Changing a nanobody against an HD domain-containing protein

The target is an HD domain-containing protein from the Terrabacteria group.

Target sequence: MKIPLLEFPLTGRTFDAFKLAREAHRGQVDRAGDPYILHPVYVANLAYRLTKDQADWENYVCAALLHDTVEDTKITLEDLEKSFPKEVTEAVRLLTHSPGKSYLDYVRSIRKSGNSVALMVKFCDLIHNSNLSRLPKVTAGDRKRVEKYKKAKAILAGEM

Starting nanobody, numbered sequentially rather than by an antibody scheme: QVQLVESGGGLVQAGGSLKVSCAASGRTLSKFSMAWFRQAPGKEREFVSGITDDGGTHYADSVKGRFTISRDNTKNTVSLQMDSLKPEDTAVYYCAAVERTKIIPVYVEFYKYWGQGTQVTVSS

Co-folded model of the target and the binder:
């Protein structure tokens, strides 16, 4: 079983975000069959590498760790607001895909928000999700999904 | 609202094969993760296999290499091919669905929609 490797400092906030994400995603696996918590950790590690020299790097790491909790678990935004600052919870809100909105329109809404935390986390999320080499078998559905992610990355960069 | 109906259960000799199917009505399965769970007498319902909306699969260790989950969104079905069956595979097999993409939950409480189950019995 793969174990998450944390590449960011454990502060009170980042530790709390990791614990909450780990518990919330317990019993979930991704398309590659790995424990789902490895995905938020990957995204947080990348976000840390990209933001570690900024004073607000903890907001990026926490939002990355938590970015799928509202979408994919029983955790609500209200739950997060009890423990995390609005800079984190607003980013998670923007990162949560609402029913009835197309995926690309959801990505466009993140771009339009101008929220630097949500933008960075979504970019890191798309990098991980676009990596087909981590899948034991690549299907036609996987290739179609990667094409969607290429469009999403272009939207985030302002190229579409 | 999604209704799930399993079929294909039955009695089979150890070492044999059986395919169970799950047909959905009410909504298409294109935005759903699907799973098979099973429950043997006196035991809790346990995860067997799951499949994401776009075909990613996961298997419990006890069935890996012997069972194959597949989906056909055109027919709105999910199937479980069970090969090299053992007496310990005897159980009621349940189809389950949740409106999530990219993940396969392995705990029963994550699934919103359930079928009524189909009995699989493997004799020694």
């Amino acid at each position: 079983m793969k174990i998450p490797l944390l590449e960011f400092p454990l502060t009170g906030r980042t530790f709390d975000a990791f614990k909450l994400a780990r518990e919330a995603h317990r019993g979930q696996v991704d398309r590659a069959g790995d424990p789902y918590i490895l995905h938020p950790v990957y995204v947080a590690n990348l976000a840390y590498r990209l933001t570690k020299d900024q004073a607000d790097w903890e907001n990026y790491v926490c939002a990355a760790l938590l970015h799928d909790t509202v979408e994919d678990t029983k955790i609500t935004l209200e739950d997060l607001e009890k423990s995390f600052p609005k800079e984190v919870t607003e980013a998670v809100r923007l990162l949560t895909h609402s029913p009835g909105k197309s995926y690309l329109d959801y990505v466009r809404s993140i771009r339009k928000s101008g929220n630097s935390v949500a933008l960075m986390v979504k970019f890191c999320d798309l990098i991980h999700n676009s990596n087909l080499s981590r899948l034991p078998k690549v299907t036609a559905g996987d290739r179609k999904r990667v094409e969607k992610y290429k469009k999403a990355k272009a939207i985030l960069a302002g190229e579409m | 609202q999604v209704q799930l109906v399993e079929s294909g259960g039955g009695l089979v000799q150890a070492g044999g094969s059986l395919k169970v199917s799950c047909a959905a009505s009410g909504r298409t399965l294109s935005k759903f993760s699907m799973a098979w769970f099973r429950q043997a007498p006196g035991k809790e319902r346990e995860f067997v296999s799951g499949i994401t909306d776009d075909g990613g699969t996961h298997y419990a260790d006890s069935v890996k290499g012997r069972f194959t989950i597949s989906r056909d969104n055109t027919k709105n079905t999910v199937s479980l091919q069970m090969d090299s069956l053992k007496p310990e595979d005897t159980a009621v097999y349940y189809c389950a669905a949740v409106e999530r993409t990219k993940i396969i939950p392995v705990y029963v409480e994550f699934y919103k929609y359930w079928g009524q189950g189909t009995q699989v019995t493997v004799s020694s």

All structures and outcomes here are computed predictions, and none comes from an experiment.

1. Would T52M with K102E be expected to mature affinity? Prediction: No, it erodes affinity sharply. In the parent, here the starting nanobody, T52 in CDR2 rests against target R31, while K102 in CDR3 touches target Y36 and forms salt bridges with target D68 and D72. The candidate cannot be placed reliably. Glutamate probably repels those aspartates, though the methionine may share the blame.

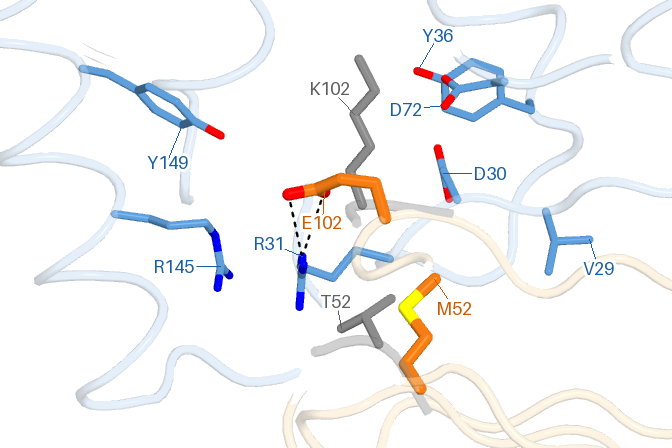
K102E and T52M near target R31, Y36 and D72, with old side chains gray, new ones orange and target residues blue. Throughout, dashed lines are the polar contacts of just the one model drawn; a bond that most other predictions lack is treated as absent in the text.

2. Does T52D with F110L help or hurt? Prediction: It hurts. The parent sets T52 against target R31 and F110 against target Q28. An aspartate might seem a natural partner for that arginine, but the candidate's position is too uncertain to show whether they pair, or whether leucine can stand in for the aromatic ring.

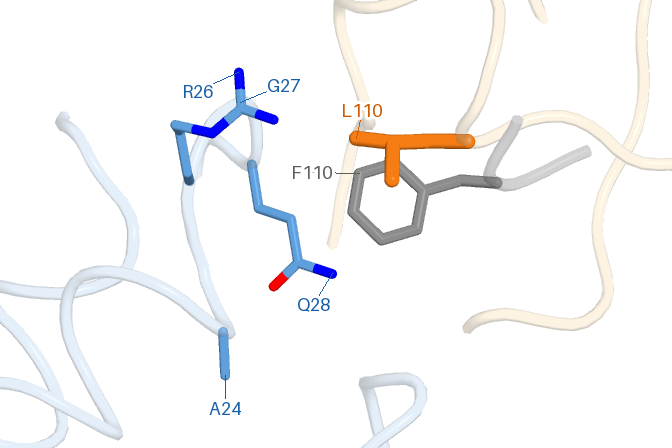
F110L beside target R26, G27 and Q28.

3. What is the expected affinity change for D54E with R100Y? Prediction: A large decrease. Binder D54 forms salt bridges with target R31 and R145, and binder R100 hydrogen-bonds to the backbone of target E71 while touching target D72. No dependable complex emerges. Longer glutamate may misplace its charge, and tyrosine removes a positive charge beside an acidic loop.

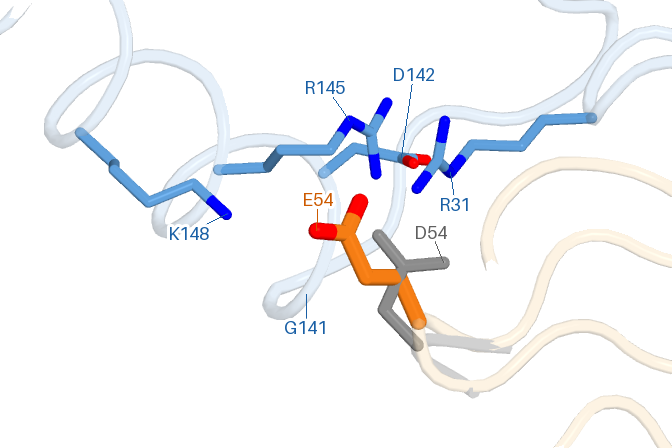
D54E overlaid on the parent's pose, near target R31, D142 and R145.

4. Would R100G, I103K and F110L together count as affinity-maturing in the model? Prediction: No, they erode affinity. The parent's I103 nestles against target Q28, Y36 and D72, with binder R100 and F110 also meeting D72 and Q28 respectively. The new contacts are uncertain. Glycine may loosen CDR3, and flexible lysine may fit less snugly than isoleucine.

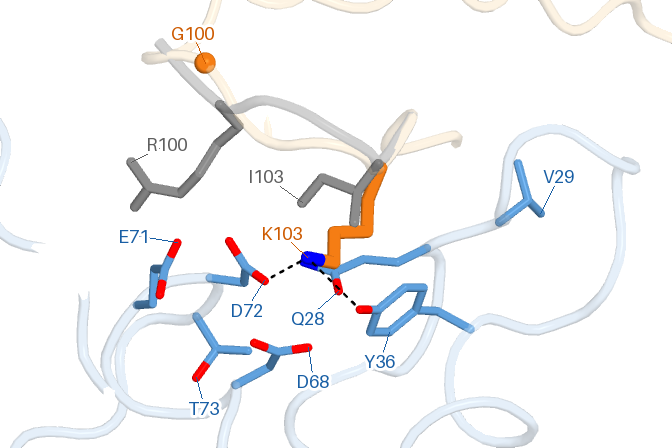
I103K and R100G among target Q28, Y36, E71 and D72.

5. Does combining K102R, I103H and F110E help or hurt? Prediction: It hurts badly. These changes replace the side chains meeting target Q28, Y36, D68 and D72, and leave no trustworthy arrangement. Arginine keeps lysine's charge, but two hydrophobic residues become polar. The old contacts do not reveal which change matters.

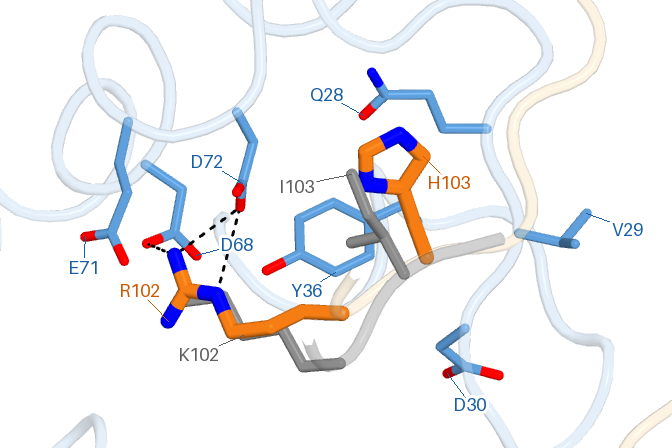
K102R and I103H with target Q28, Y36, D68 and D72.

6. How is affinity expected to shift with R100H and I104A? Prediction: It falls steeply. Binder R100 reaches the backbone of target E71, while binder I104 lies against target V29 and shares a backbone hydrogen bond with it. The candidate finds no convincing position. Histidine may be too short for the first role, and alanine offers little nonpolar surface for the second.

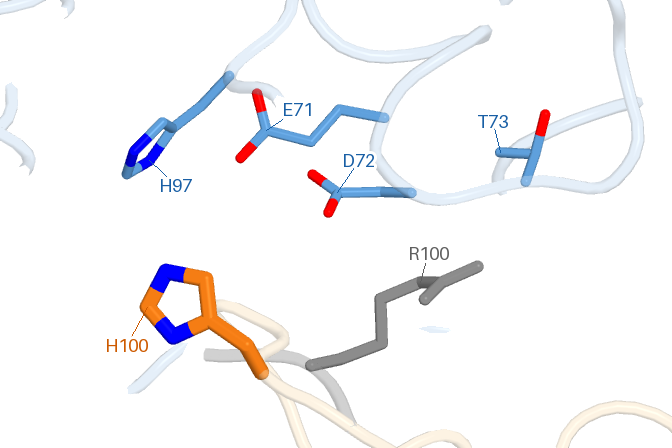
R100H overlaid on the parent's pose, beside target E71, D72 and T73.

7. Would G56S, T57L and E109Y be predicted to mature affinity? Prediction: No, they erode it severely. Binder G56 and T57 only graze target R31, and binder E109 only grazes target K74. Such faint contacts do not explain the loss, and the candidate has no reliable geometry to inspect.

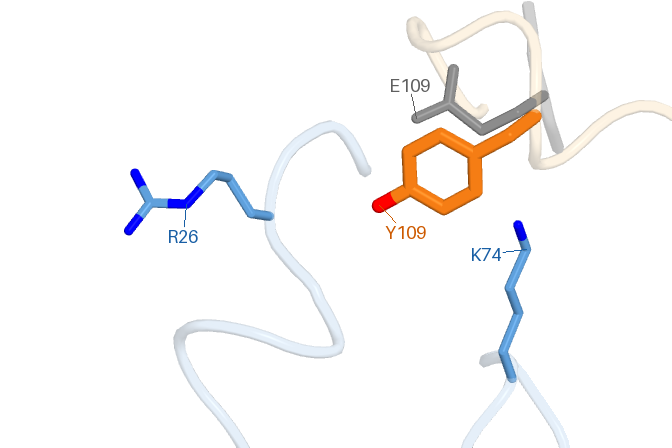
E109Y with target R26 and K74.

8. Do G56F, H58S and R100K help or hurt? Prediction: They hurt greatly. In the parent, H58 leans on target V29 and R100 bonds to the backbone of target E71. The candidate's placement is unresolved. Serine may leave V29 less covered, phenylalanine may crowd target R31, and lysine lacks arginine's broad hydrogen-bonding tip.

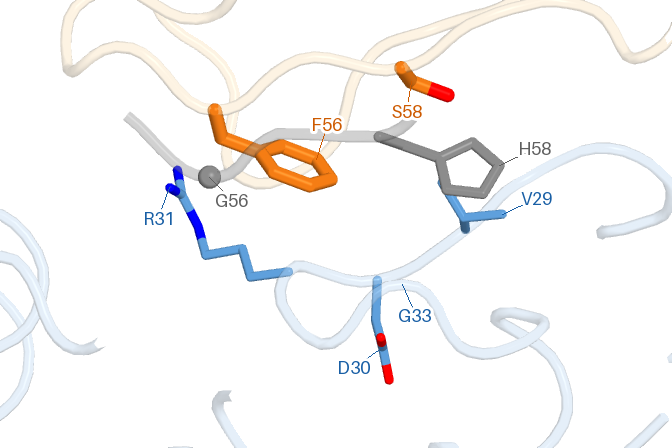
G56F and H58S near target V29 and R31.

9. What is the expected affinity change for T52V with T101I? Prediction: None to speak of. Binder position 52 goes from resting on target R31 to brushing it, while position 101 goes from brushing R31 to bonding with it through the backbone. The loss and gain may cancel. The starting nanobody remains the parent.

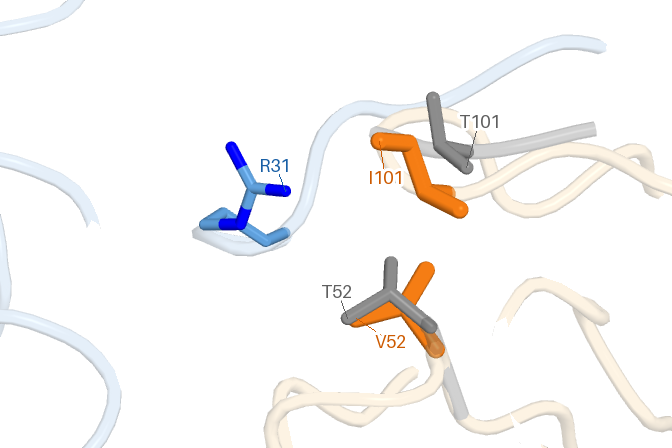
T101I and T52V beside target R31.

10. Would I103A with I104V be expected to mature affinity? Prediction: No, it erodes affinity sharply. The parent's two isoleucines cover target Q28, V29, Y36 and D72, and the trimmed candidate cannot be positioned with confidence. Lost packing is a plausible cause, although the two changes cannot be judged separately.

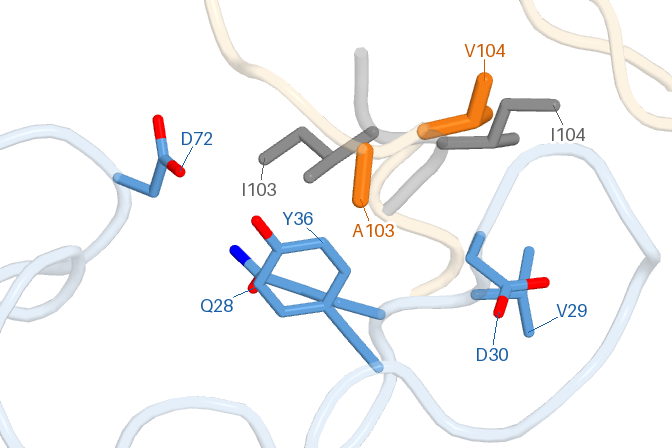
I103A and I104V with target Q28, V29, Y36 and D72.

11. Does P105N with V106L help or hurt? Prediction: It helps. Binder P105 only skims target G27 and Q28, whereas N105 hydrogen-bonds to Q28. Binder L106 keeps valine's backbone bond and packing with target G27 and also reaches target V29. A polar amide and a longer hydrophobic side chain seem to suit this loop, even though binder D54 loses its packing against target R31. This candidate becomes the parent.

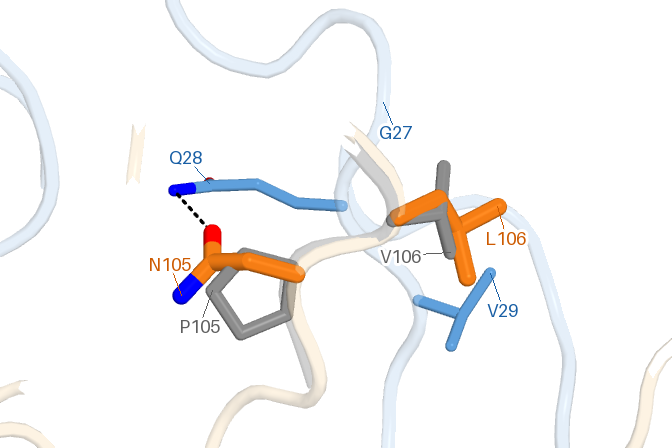
V106L and P105N along target G27, Q28 and V29.

12. What affinity change is expected from K102R with I103H? Prediction: An increase. Binder R102 keeps the salt bridges to target D68 and D72 and adds one to E71, plausibly because its broad charged group spans the acidic cluster. Binder H103 preserves the packing against target Q28, Y36 and D72 and gains a hydrogen bond to D72. Nearby, binder N105 trades its bond to target Q28 for one to the backbone of target R26 and settles against G27 and Q28. Binder L106 and F110 ease away from those two residues. Both changes carry forward, although they fare badly in candidate 5, alongside F110E and without N105 and L106.

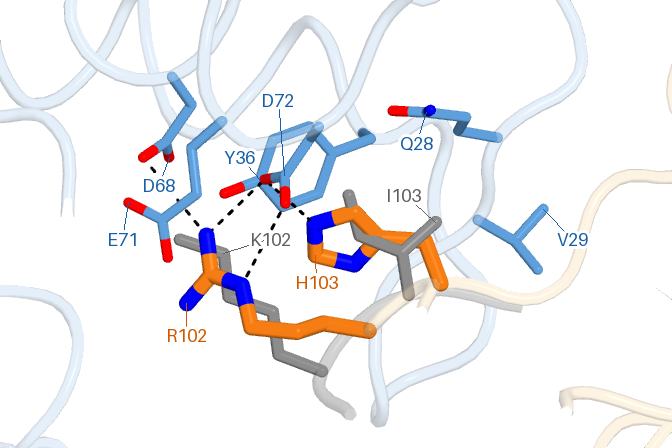
K102R and I103H among target Y36, D68, E71 and D72.

13. Would T52S, I104V and F110E count as affinity-maturing in the model? Prediction: Yes, they mature affinity. The parent's F110 hardly reaches target Q28, while E110 lies against target R26 and forms a salt bridge with it. Binder V104 retains isoleucine's backbone bond and packing with target V29. Binder S52 gives up a faint touch on target R31, and binder D54 loses its bridge to target R145. The new charge pair may drive the gain, but no candidate isolates it. All three changes join the parent. Since F110E and I104V also appear in candidates 5 and 10, their value seems to depend on their neighbors.

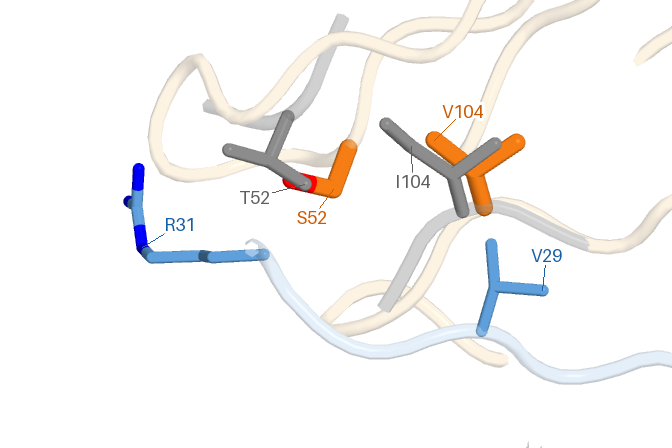
I104V and T52S with target V29 and R31.

14. Do R100K, R102S and V104N help or hurt? Prediction: They hurt severely. The parent's R100 now only brushes target D72, but its R102 bridges target D68, E71 and D72, and its V104 sits against target V29. No credible complex results. Serine cannot supply those salt bridges, and polar asparagine is probably a poor partner for V29.

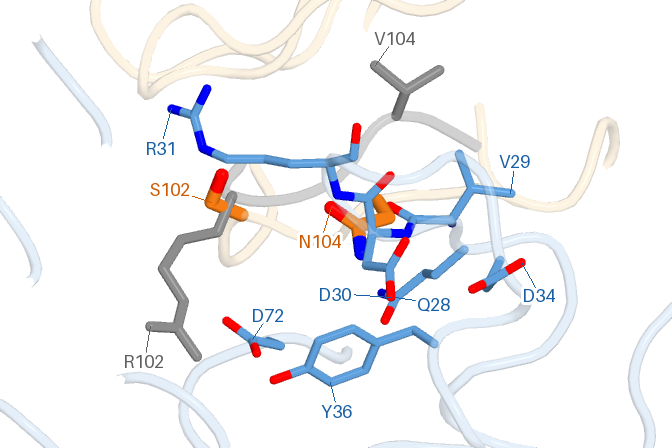
V104N and R102S overlaid on the parent's pose, near target V29, Y36 and D72.

15. What is the expected affinity change for T101R with L106I? Prediction: A decrease. Binder R101 reaches target T73, where threonine has no lasting contact. Binder I106 keeps the backbone bond to target G27 but shifts its packing from target V29 to G27. The salt bridge to target R26 also passes from binder E110 to E109. The added contact apparently fails to offset these rearrangements.

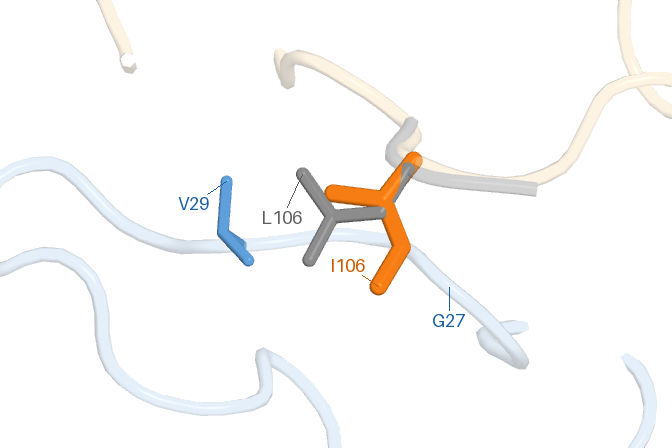
L106I beside target G27 and V29.

16. Would G56R with N105R be predicted to mature affinity? Prediction: No, it erodes affinity greatly. Binder N105 bonds to the backbone of target R26 and touches G27, while binder G56 skims target R31. The candidate's contacts cannot be trusted. Bulky arginines may fit poorly here, or be repelled by the target's own arginines.

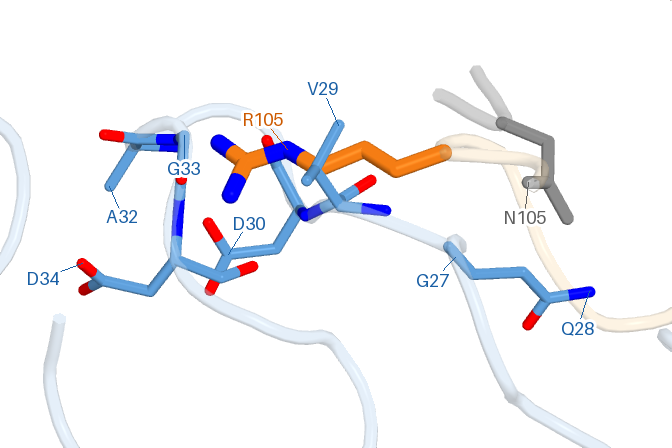
N105R overlaid on the parent's pose, along target G27, Q28 and V29.

17. Does combining R100P, L106V and E110D help or hurt? Prediction: It hurts badly. In the parent, L106 contacts target V29, E110 pairs with target R26, and R100 grazes target D72. The candidate has no settled placement. Shorter side chains may fall short of V29 and R26, and proline may distort CDR3.

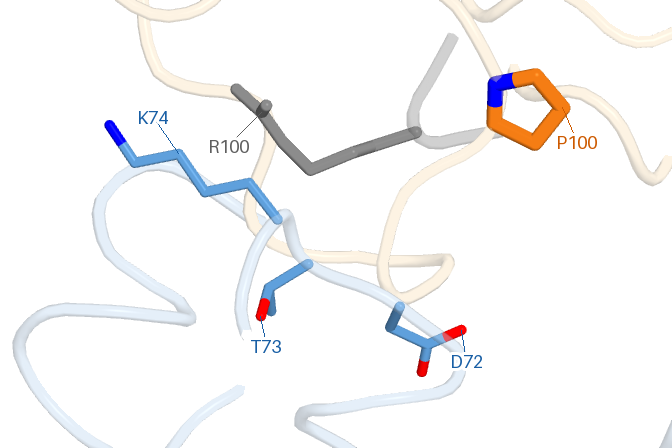
R100P overlaid on the parent's pose, near target D72, T73 and K74.

The best design is candidate 13, which carries T52S, K102R, I103H, I104V, P105N, V106L and F110E. It is predicted to be far better than the start, with a confidently modelled interface.

Final sequence: QVQLVESGGGLVQAGGSLKVSCAASGRTLSKFSMAWFRQAPGKEREFVSGISDDGGTHYADSVKGRFTISRDNTKNTVSLQMDSLKPEDTAVYYCAAVERTRHVNLYVEEYKYWGQGTQVTVSS

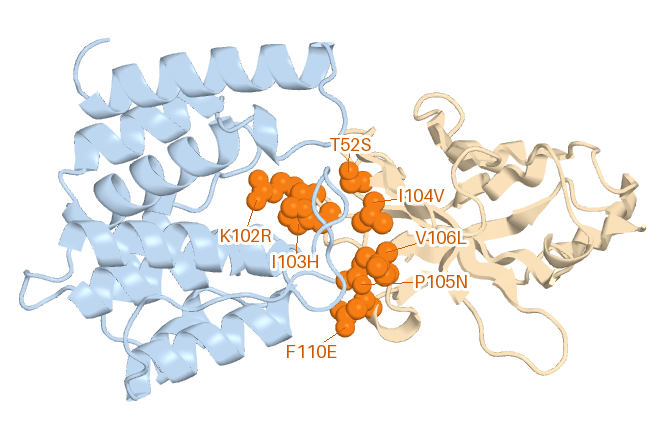
The whole final complex, with the target pale blue, the binder pale orange and side chains that differ from the start as orange spheres.

The predictions favor an interface carried mainly by CDR3. Facing the target's acidic D68, E71 and D72, they favor arginine at binder position 102 together with histidine at 103, which hydrogen-bonds to D72 while lying against target Q28 and Y36. Along the target loop from R26 to V29, they favor hydrophobic binder residues V104 and L106 with their backbone bonds, a small amide at 105, and aromatic Y107 against target R26 and G27. Acidic binder residues answer the target's arginines, E110 pairing with R26 and D54 with R31, while binder H58 helps cover target V29.

The predictions disfavor candidates that remove the positive charge at binder position 102, cut 103 or 104 down to alanine, put arginine at 105, or replace G56 or R100. Each of these changes is tested only alongside others, so the warnings apply to combinations, and a change that fares poorly in one setting can be worth trying in another.